# A helical minibinder on a zona occludens toxin domain

The surface this binder covers belongs to a zona occludens toxin N-terminal domain-containing protein from Eubacteriaceae. It includes both ends of the target chain, several strands and the flanking helices, and mixes hydrophobic and charged side chains.

Target sequence: MISLICGENGTGKTKKIIEFANNALKTSKGQIVFIDIRGNSFSNLNREIRFINVKEFSVKGREKFLGFIKGLVAENYDIDKIYVDNLLDITNSTIYDLELIFQDLKEIEDKYQVHFVFSINCNREYLRDFIEENIVSII

Starting binder, 66 residues: NEGEREQEKETVRQFARNIKKLLRQAAATGDEGERAKALRDAAFLADMLAFEIEDDEELQQVVADN

Structure prediction before any mutation:
Amino acid sequence: MISLICGENGTGKTKKIIEFANNALKTSKGQIVFIDIRGNSFSNLNREIRFINVKEFSVKGREKFLGFIKGLVAENYDIDKIYVDNLLDITNSTIYDLELIFQDLKEIEDKYQVHFVFSINCNREYLRDFIEENIVSII
Amino acid sequence: NEGEREQEKETVRQFARNIKKLLRQAAATGDEGERAKALRDAAFLADMLAFEIEDDEELQQVVADN
Repeated sequence: MISLICGENGTGKTKKIIEFANNALKTSKGQIVFIDIRGNSFSNLNREIRFINVKEFSVKGREKFLGFIKGLVAENYDIDKIYVDNLLDITNSTIYDLELIFQDLKEIEDKYQVHFVFSINCNREYLRDFIEENIVSII
Repeated sequence: NEGEREQEKETVRQFARNIKKLLRQAAATGDEGERAKALRDAAFLADMLAFEIEDDEELQQVVADN
């Protein structure tokens, strides 16, 4: 399953995705991974969550990000959930590219049985029919 | 803010609708792999919904009404 947290900058998206990641430890059957590009989420995450700052690996752009995710899940079969803050910033994409990103991630999700939760900078008006079924929270 | 509260209620309704859709998919499929996936996805959404409505009796009532 791919789920979205969507909101404009300054609306608490980062706080919300961190809260969901910490809460997921209660029921997770495997490792939880939290990915960002800014590096400032670490202090608010439970120590049991694996934190990755992709800026340290120069992972920016859609293809580099997808390659990074594929490598991560192929190496570690214990990953249950992956949380990604600011997905469109990491992938250097707009909301109009989101369908292509989801198409590729759905293949990974199906093969490895990993749940994805993403935060994106947008408002609900841009998340028409294609995305609404995957919306978990709107801020 | 009344607008924000109504959006919050609609988000909770969307959670409930998505969970129901997944449960119907699980009941309809003859494929055990597809059923297991639909049930895992429904459980994942249910855990997030439970967290979202925690300590909020009005949102809990929205769920109960759906």

The binder's first helix lies near the target's C-terminal strand, while its second runs from target Asp110, past Met1 and His115, to Phe20. All structures and changes in binding here are computed, not measured. Each round makes substitutions in the best design so far, which stays in place unless the variant beats it.

## Along the two helices

Round 1 changes Asn18 to Gln, Leu22 to Tyr, Phe44 to Tyr and Met48 to Gln, and is predicted to reduce affinity greatly. Binder Phe44 originally rests against target Met1, Lys81, His115 and Val117, and Met48 against target Phe20 and Val136. Adding polar groups here may be costly, but the variant has no reliable placement to inspect.

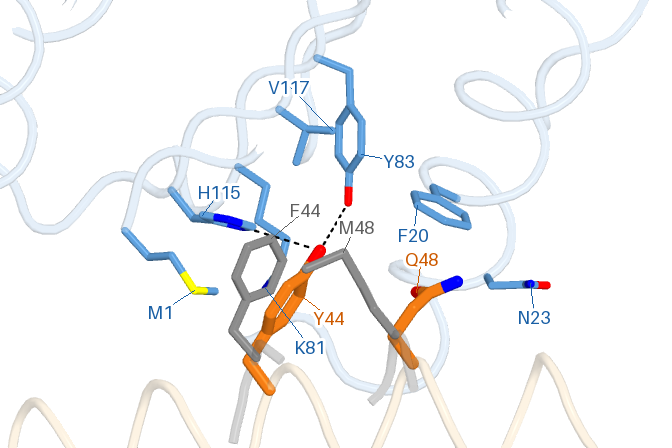
Phe44 to Tyr and Met48 to Gln near target Phe20, Lys81 and His115, with old side chains gray, new ones orange and target residues blue. Each close-up shows one of several predicted models, with close polar atoms joined by dashes; the text goes by what most predictions agree on, which may be fewer bonds.

Round 2, Phe15 to Trp, Leu22 to Val, Asp47 to Val and Met48 to His, gives a much poorer predicted binder. Again the docking is uncertain. Valine cannot make the hydrogen bond from binder Asp47 to target Thr27, and position 48 once more receives a polar group.

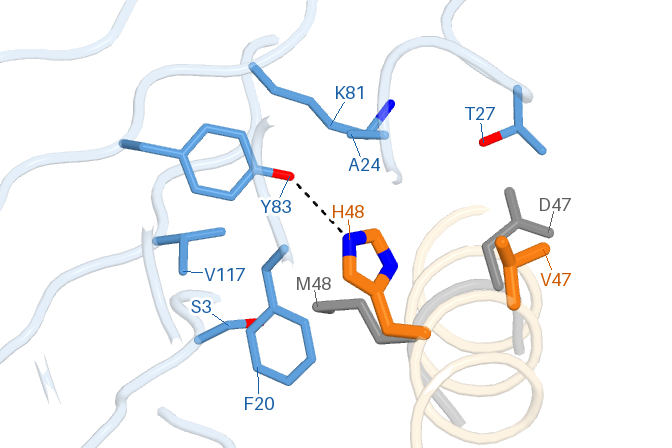
Met48 to His and Asp47 to Val near target Phe20, Thr27 and Lys81.

With Asp41 to Tyr, Asp47 to Phe and Phe51 to Ser in round 3, the modelled interaction suffers badly. No dependable complex emerges. Rings replace aspartates that bonded to target His115 and Thr27, while serine removes the ring lying against target Glu19, Phe20 and Asn23.

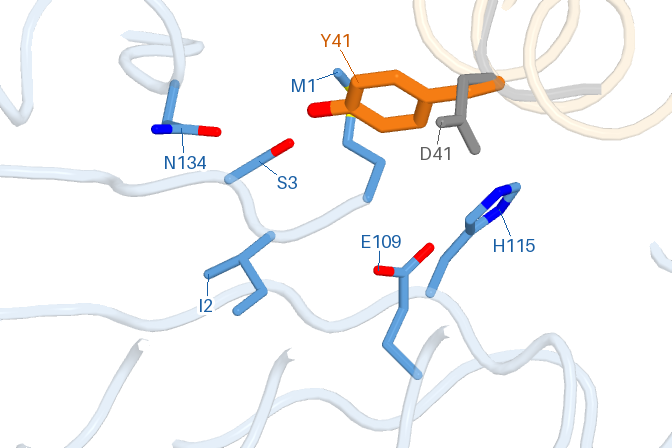
Asp41 to Tyr, laid onto the earlier design's pose, near target Met1, Glu109 and His115.

Round 4 combines Lys21 to Phe, Lys37 to Met, Asp47 to Glu and Phe51 to Asn, and predicted affinity falls steeply. This variant also lacks a trustworthy placement. It gives up the charges behind salt bridges from binder Lys21 to target Glu133 and from binder Lys37 to target Glu109 and Asp110.

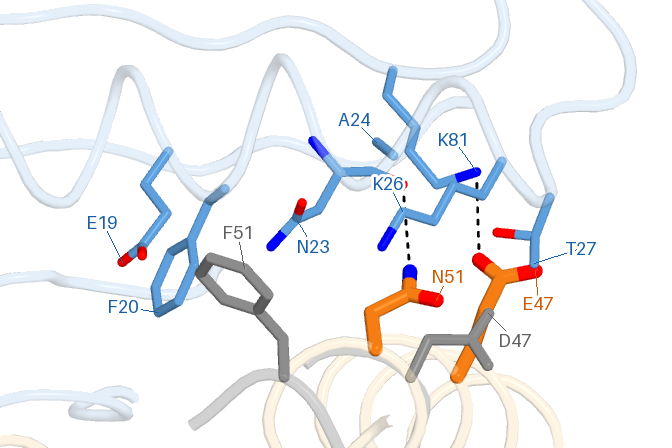
Phe51 to Asn and Asp47 to Glu near target Phe20, Asn23 and Thr27.

## Around target Phe20 and His115

Round 5, Gln7 to Asp, Met48 to Ile and Glu52 to Leu, makes a better predicted binder. Binder position 52 trades a salt bridge with target Lys16 for packing against target Phe20. Ile48 only grazes that ring, and position 7 has no stable partner either way. A hydrophobic neighbour for Phe20 is a plausible but untested explanation. All three substitutions carry forward.

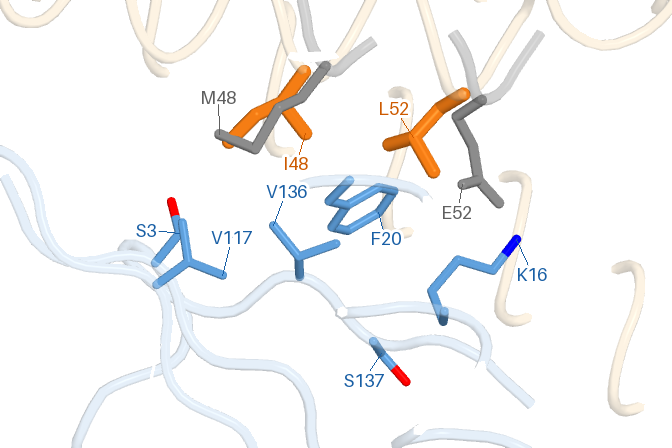
Met48 to Ile and Glu52 to Leu near target Lys16, Phe20 and Val136.

In round 6, Lys21 to Glu and Phe44 to Asn leave the modelled interaction essentially unaffected. Binder position 21 has no steady partner before or after. Asn44 gives up much of the ring's packing but stays against target His115 and hydrogen-bonds to target Lys81, perhaps an even trade. Neither substitution is kept.

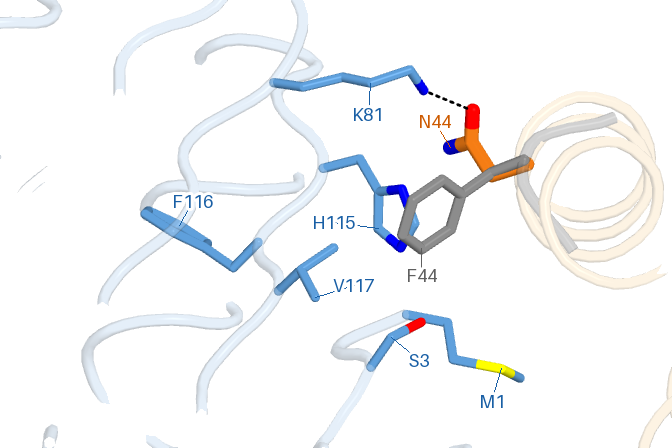
Phe44 to Asn near target Lys81, His115 and Val117.

Round 7 pairs Gln14 to Asn with Phe44 to Asn and is predicted to lower affinity. Asn44 behaves as before, and binder position 14 moves its faint contact from target Arg124 to Glu132. Binder Asp7 even gains a salt bridge with Arg124, so the contacts do not readily explain the decline.

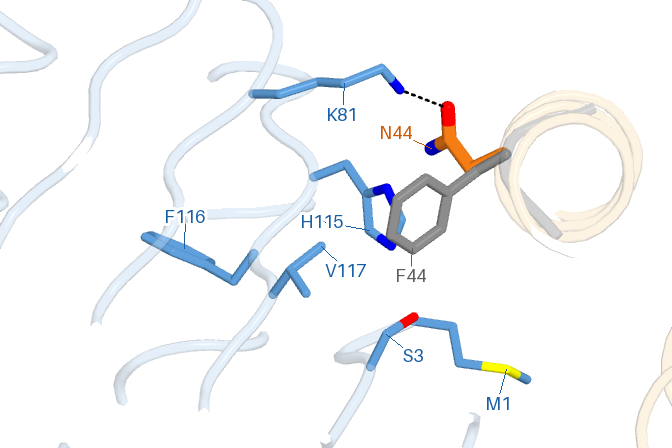
Phe44 to Asn beside target Met1, Lys81 and His115.

## The target's C-terminal strand and its surroundings

Round 8 takes Gln14 to Asn, Phe15 to His, Asn18 to Gln and Phe44 to Asn, yielding a better predicted binder. Binder positions 15 and 18 previously only brushed the target. Now His15 hydrogen-bonds to target Ser137, and the longer Gln18 reaches the backbone of target Val136. Only these two substitutions distinguish this variant from round 7, so they share the credit, probably by satisfying polar groups along the strand. All four carry forward.

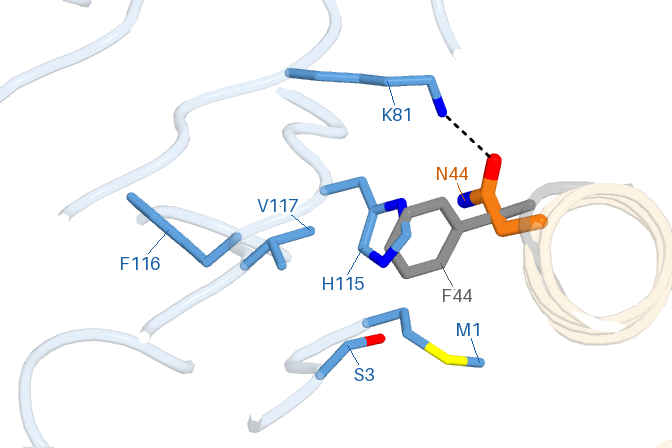
Phe44 to Asn among target Ser3, Lys81 and His115.

With Gln18 to Leu and Phe51 to Trp in round 9, the computed interaction suffers greatly. Leucine cannot hydrogen-bond to the backbone of target Val136. The bulkier Trp51 keeps target Phe20 and Asn23 but loses Glu19, and binder Leu52 comes off Phe20.

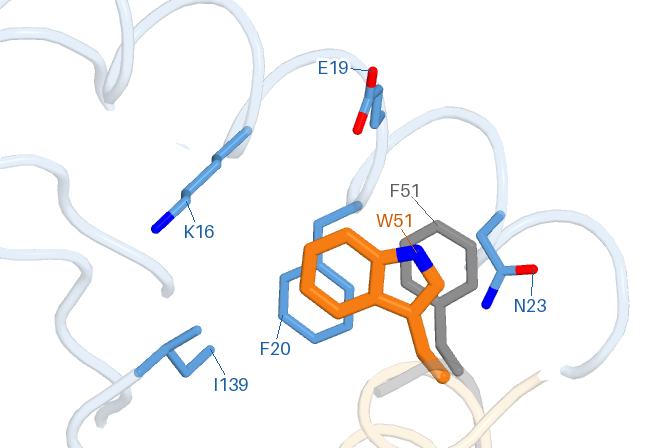
Phe51 to Trp near target Glu19, Phe20 and Asn23.

Round 10, Asp7 to Gly and Glu54 to Leu, is predicted to weaken binding. Binder Asp7's packing on target Arg124 disappears, as does loop residue Glu54's light contact with target Lys26. Both acids sit near positive charges, which may matter, and glycine also tends to destabilize helices.

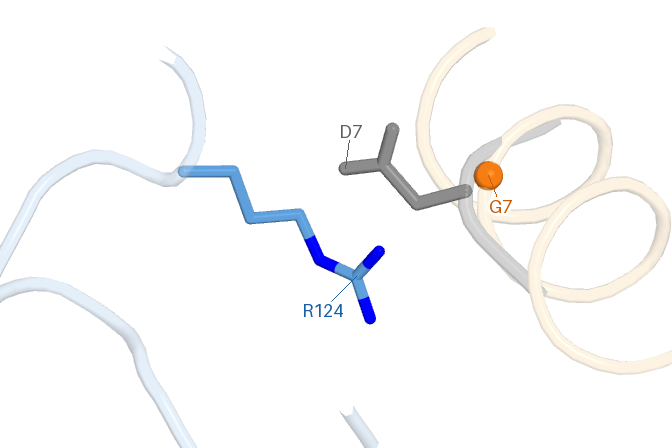
Asp7 to Gly near target Arg124.

Round 11 changes His15 to Gln, Gln18 to His and Asp47 to Gln, giving a poorer predicted binder. Binder Gln15 takes over the bond to the target Val136 backbone, His18 rests on target Glu133, and Gln47 bonds to target Thr27 and Lys81. However, the binder shifts, and its Thr11 loses target Arg124 and Ile139. The new bonds apparently fail to compensate.

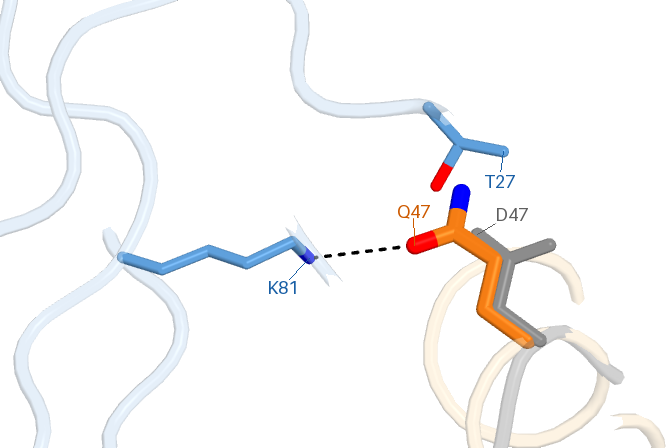
Asp47 to Gln near target Thr27 and Lys81.

Under Glu10 to Asp, His15 to Thr, Lys37 to Gln and Asn44 to Asp in round 12, the modelled interaction deteriorates sharply. Binder Asp44 gains a salt bridge with target Lys81. Against that, Thr15 loses the bond to target Ser137, and Gln37 replaces salt bridges to target Glu109 and Asp110 with a hydrogen bond to Asp110. This acidic patch probably prefers a positive partner.

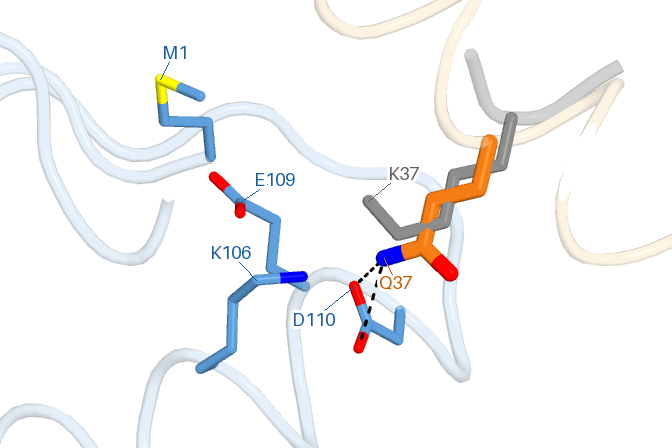
Lys37 to Gln near target Lys106, Glu109 and Asp110.

Round 13 combines Asp7 to Gln, Asn14 to Gln, Asn44 to Phe and Ile48 to Leu, with a large predicted loss of affinity. Binder Phe44 recovers broad packing but cannot hydrogen-bond to target Lys81, and position 48 moves from target Ile139 to Phe20. Gln7 gains a bond to target Arg124. The contacts single out no cause.

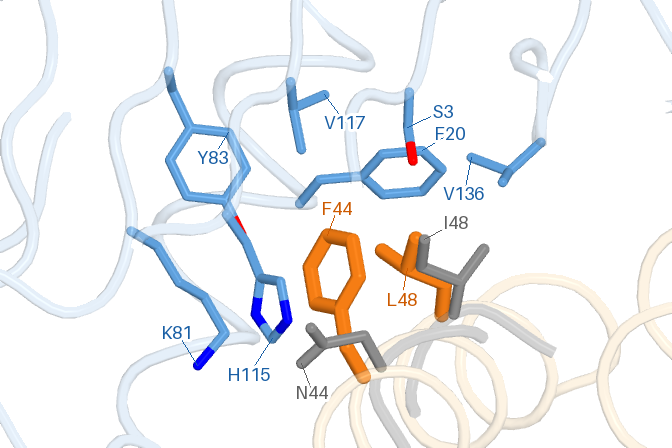
Asn44 to Phe and Ile48 to Leu near target Phe20, Lys81 and His115.

Round 14 reverts Asp7 to Gln, Asn14 to Gln, His15 to Phe and Gln18 to Asn, making a far poorer predicted binder. Phe15 lies against target Ser137 and Ile139, but the hydrogen bonds from binder positions 15 and 18 vanish, along with Thr11's bond to target Arg124. This fits the reading of round 8.

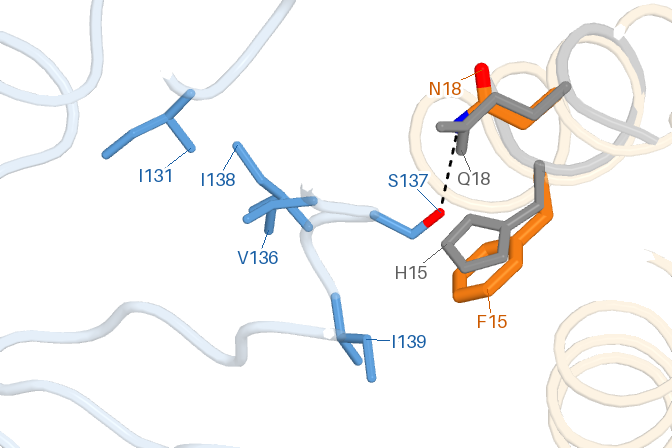
His15 to Phe and Gln18 to Asn along target Val136, Ser137 and Ile139.

## The rim and the second helix

In round 15, Gln25 to Glu and Ala43 to Ile benefit the modelled interaction. Neither binder position contacts the target steadily, before or after. Elsewhere, binder Gln18 gains a hydrogen bond to target Asn134 and Leu22 settles against target Met1. The effect is presumably indirect, perhaps through how the helices sit together. Both substitutions carry forward.

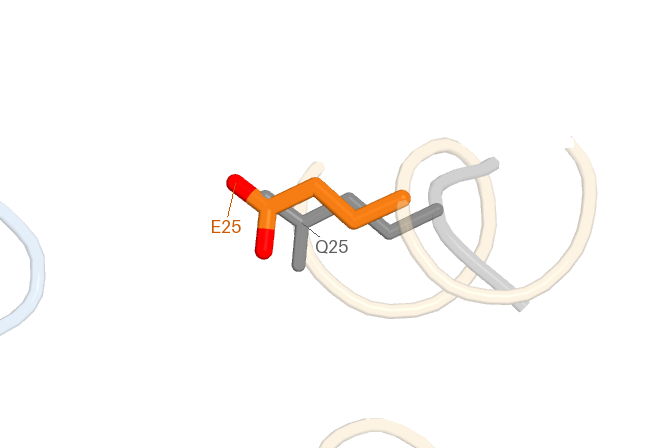
Gln25 to Glu, with no target residue close enough to be drawn.

Round 16, Arg40 to Ser, Asn44 to Leu, Phe51 to Val and Glu54 to Leu, sharply reduces predicted affinity. Binder position 40 leaves target Gln113 to bond with His115, Leu44 cannot hydrogen-bond to target Lys81, and Val51 no longer reaches target Glu19. The binder shifts, also losing the bonds from its Thr11 to target Arg124 and its Gln18 to target Asn134.

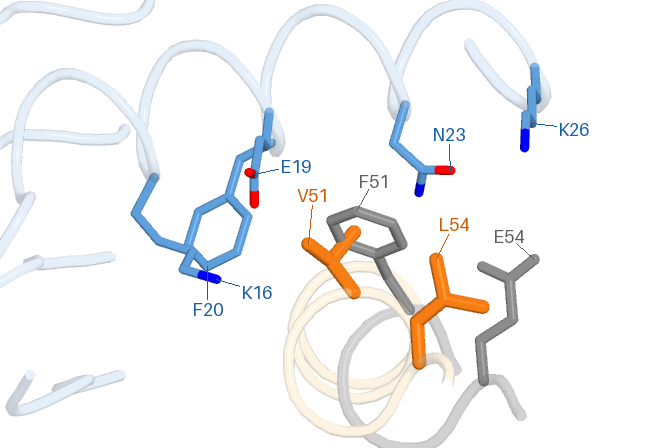
Phe51 to Val and Glu54 to Leu near target Phe20, Asn23 and Lys26.

Round 17 changes Lys21 to Ala, Leu45 to Ala and Phe51 to Asn, producing a much poorer predicted binder. Ala21 only skims target Asn134, Ala45 loses target Ser137 and most of its hold on Met1, and Asn51 retains only target Phe20. The smaller side chains probably leave the interface underfilled.

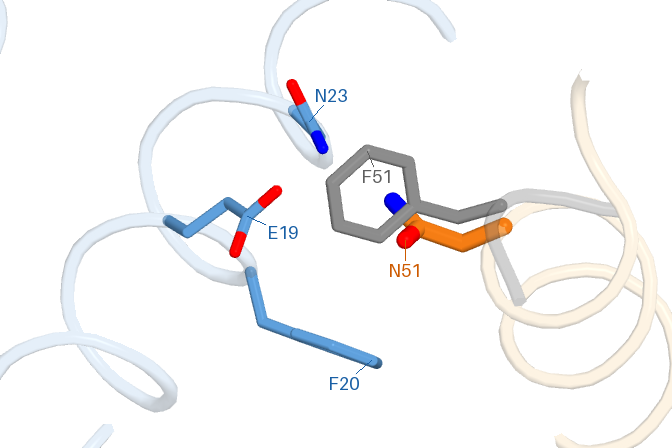
Phe51 to Asn near target Glu19, Phe20 and Asn23.

With Arg40 to Gln and Ile48 to Ala in round 18, the computed interaction suffers heavily. The variant cannot be placed reliably. Shortening the binder side chains that lay against target Gln113 and Ile139 may remove support from both sites.

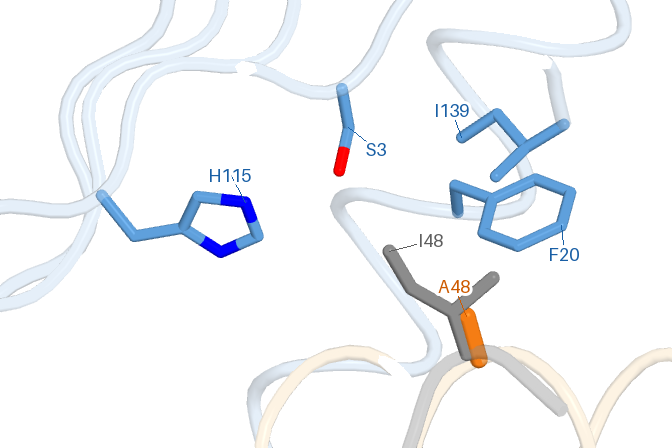
Ile48 to Ala near target Phe20, His115 and Ile139.

Round 19, Lys21 to Phe and Arg40 to Asn, brings a large predicted drop in affinity. Binder Phe21 loses target Asn134, and Asn40 exchanges target Gln113 for a bond to Lys29. Binder Gln18's bond to Asn134 and Leu22's packing on target Met1 also go, and a regained bond from binder His15 to target Ser137 apparently cannot offset these losses.

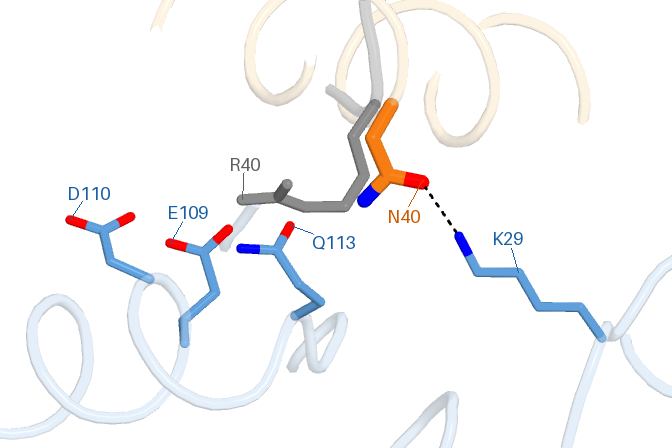
Arg40 to Asn near target Lys29, Asp110 and Gln113.

## The whole interface

The best design overall comes from round 15 and includes the substitutions of rounds 5 and 8. It is predicted to bind far better than the start, with a confidently modelled interface.

Final binder: NEGEREDEKETVRNHARQIKKLLREAAATGDEGERAKALRDAINLADILAFLIEDDEELQQVVADN

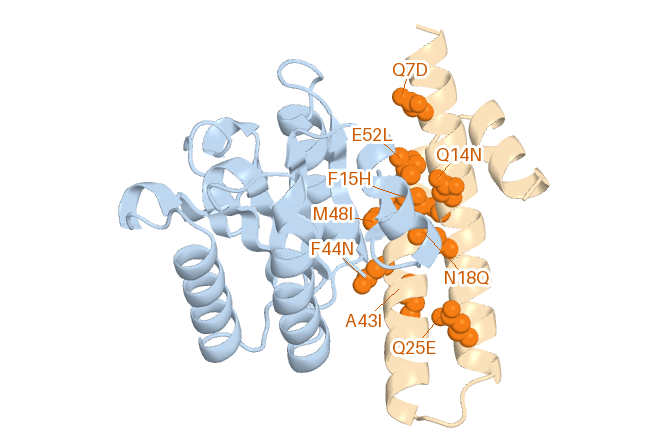
The final complex, with the target pale blue, the binder pale orange and side chains that differ from the start as orange spheres.

On the binder's first helix, the predictions favor polar side chains that reach the target's C-terminal region. Thr11 bonds to target Arg124, and Gln18 to target Asn134 and the Val136 backbone. His15 is favored alongside Gln18, although in the final model it packs on target Ile139 without bonding to Ser137.

On the second helix, they favor a polar stretch followed by a hydrophobic end. Binder Lys37 pairs with target Asp110, and Arg40 lies along target Gln113. Binder Asp41, Asn44 and Asp47 hydrogen-bond to the target's Met1 backbone, Lys81 and Thr27, respectively. Binder Leu45 covers target Met1, Ile48 meets target Ile139, and Phe51 and Leu52 pack against target Phe20.

The predictions argue against replacing binder Phe51 or Asp47, removing the positive charge at 37 or 40, and putting a small or polar residue at 48. Because every round changes several positions, these preferences remain inferences from combinations.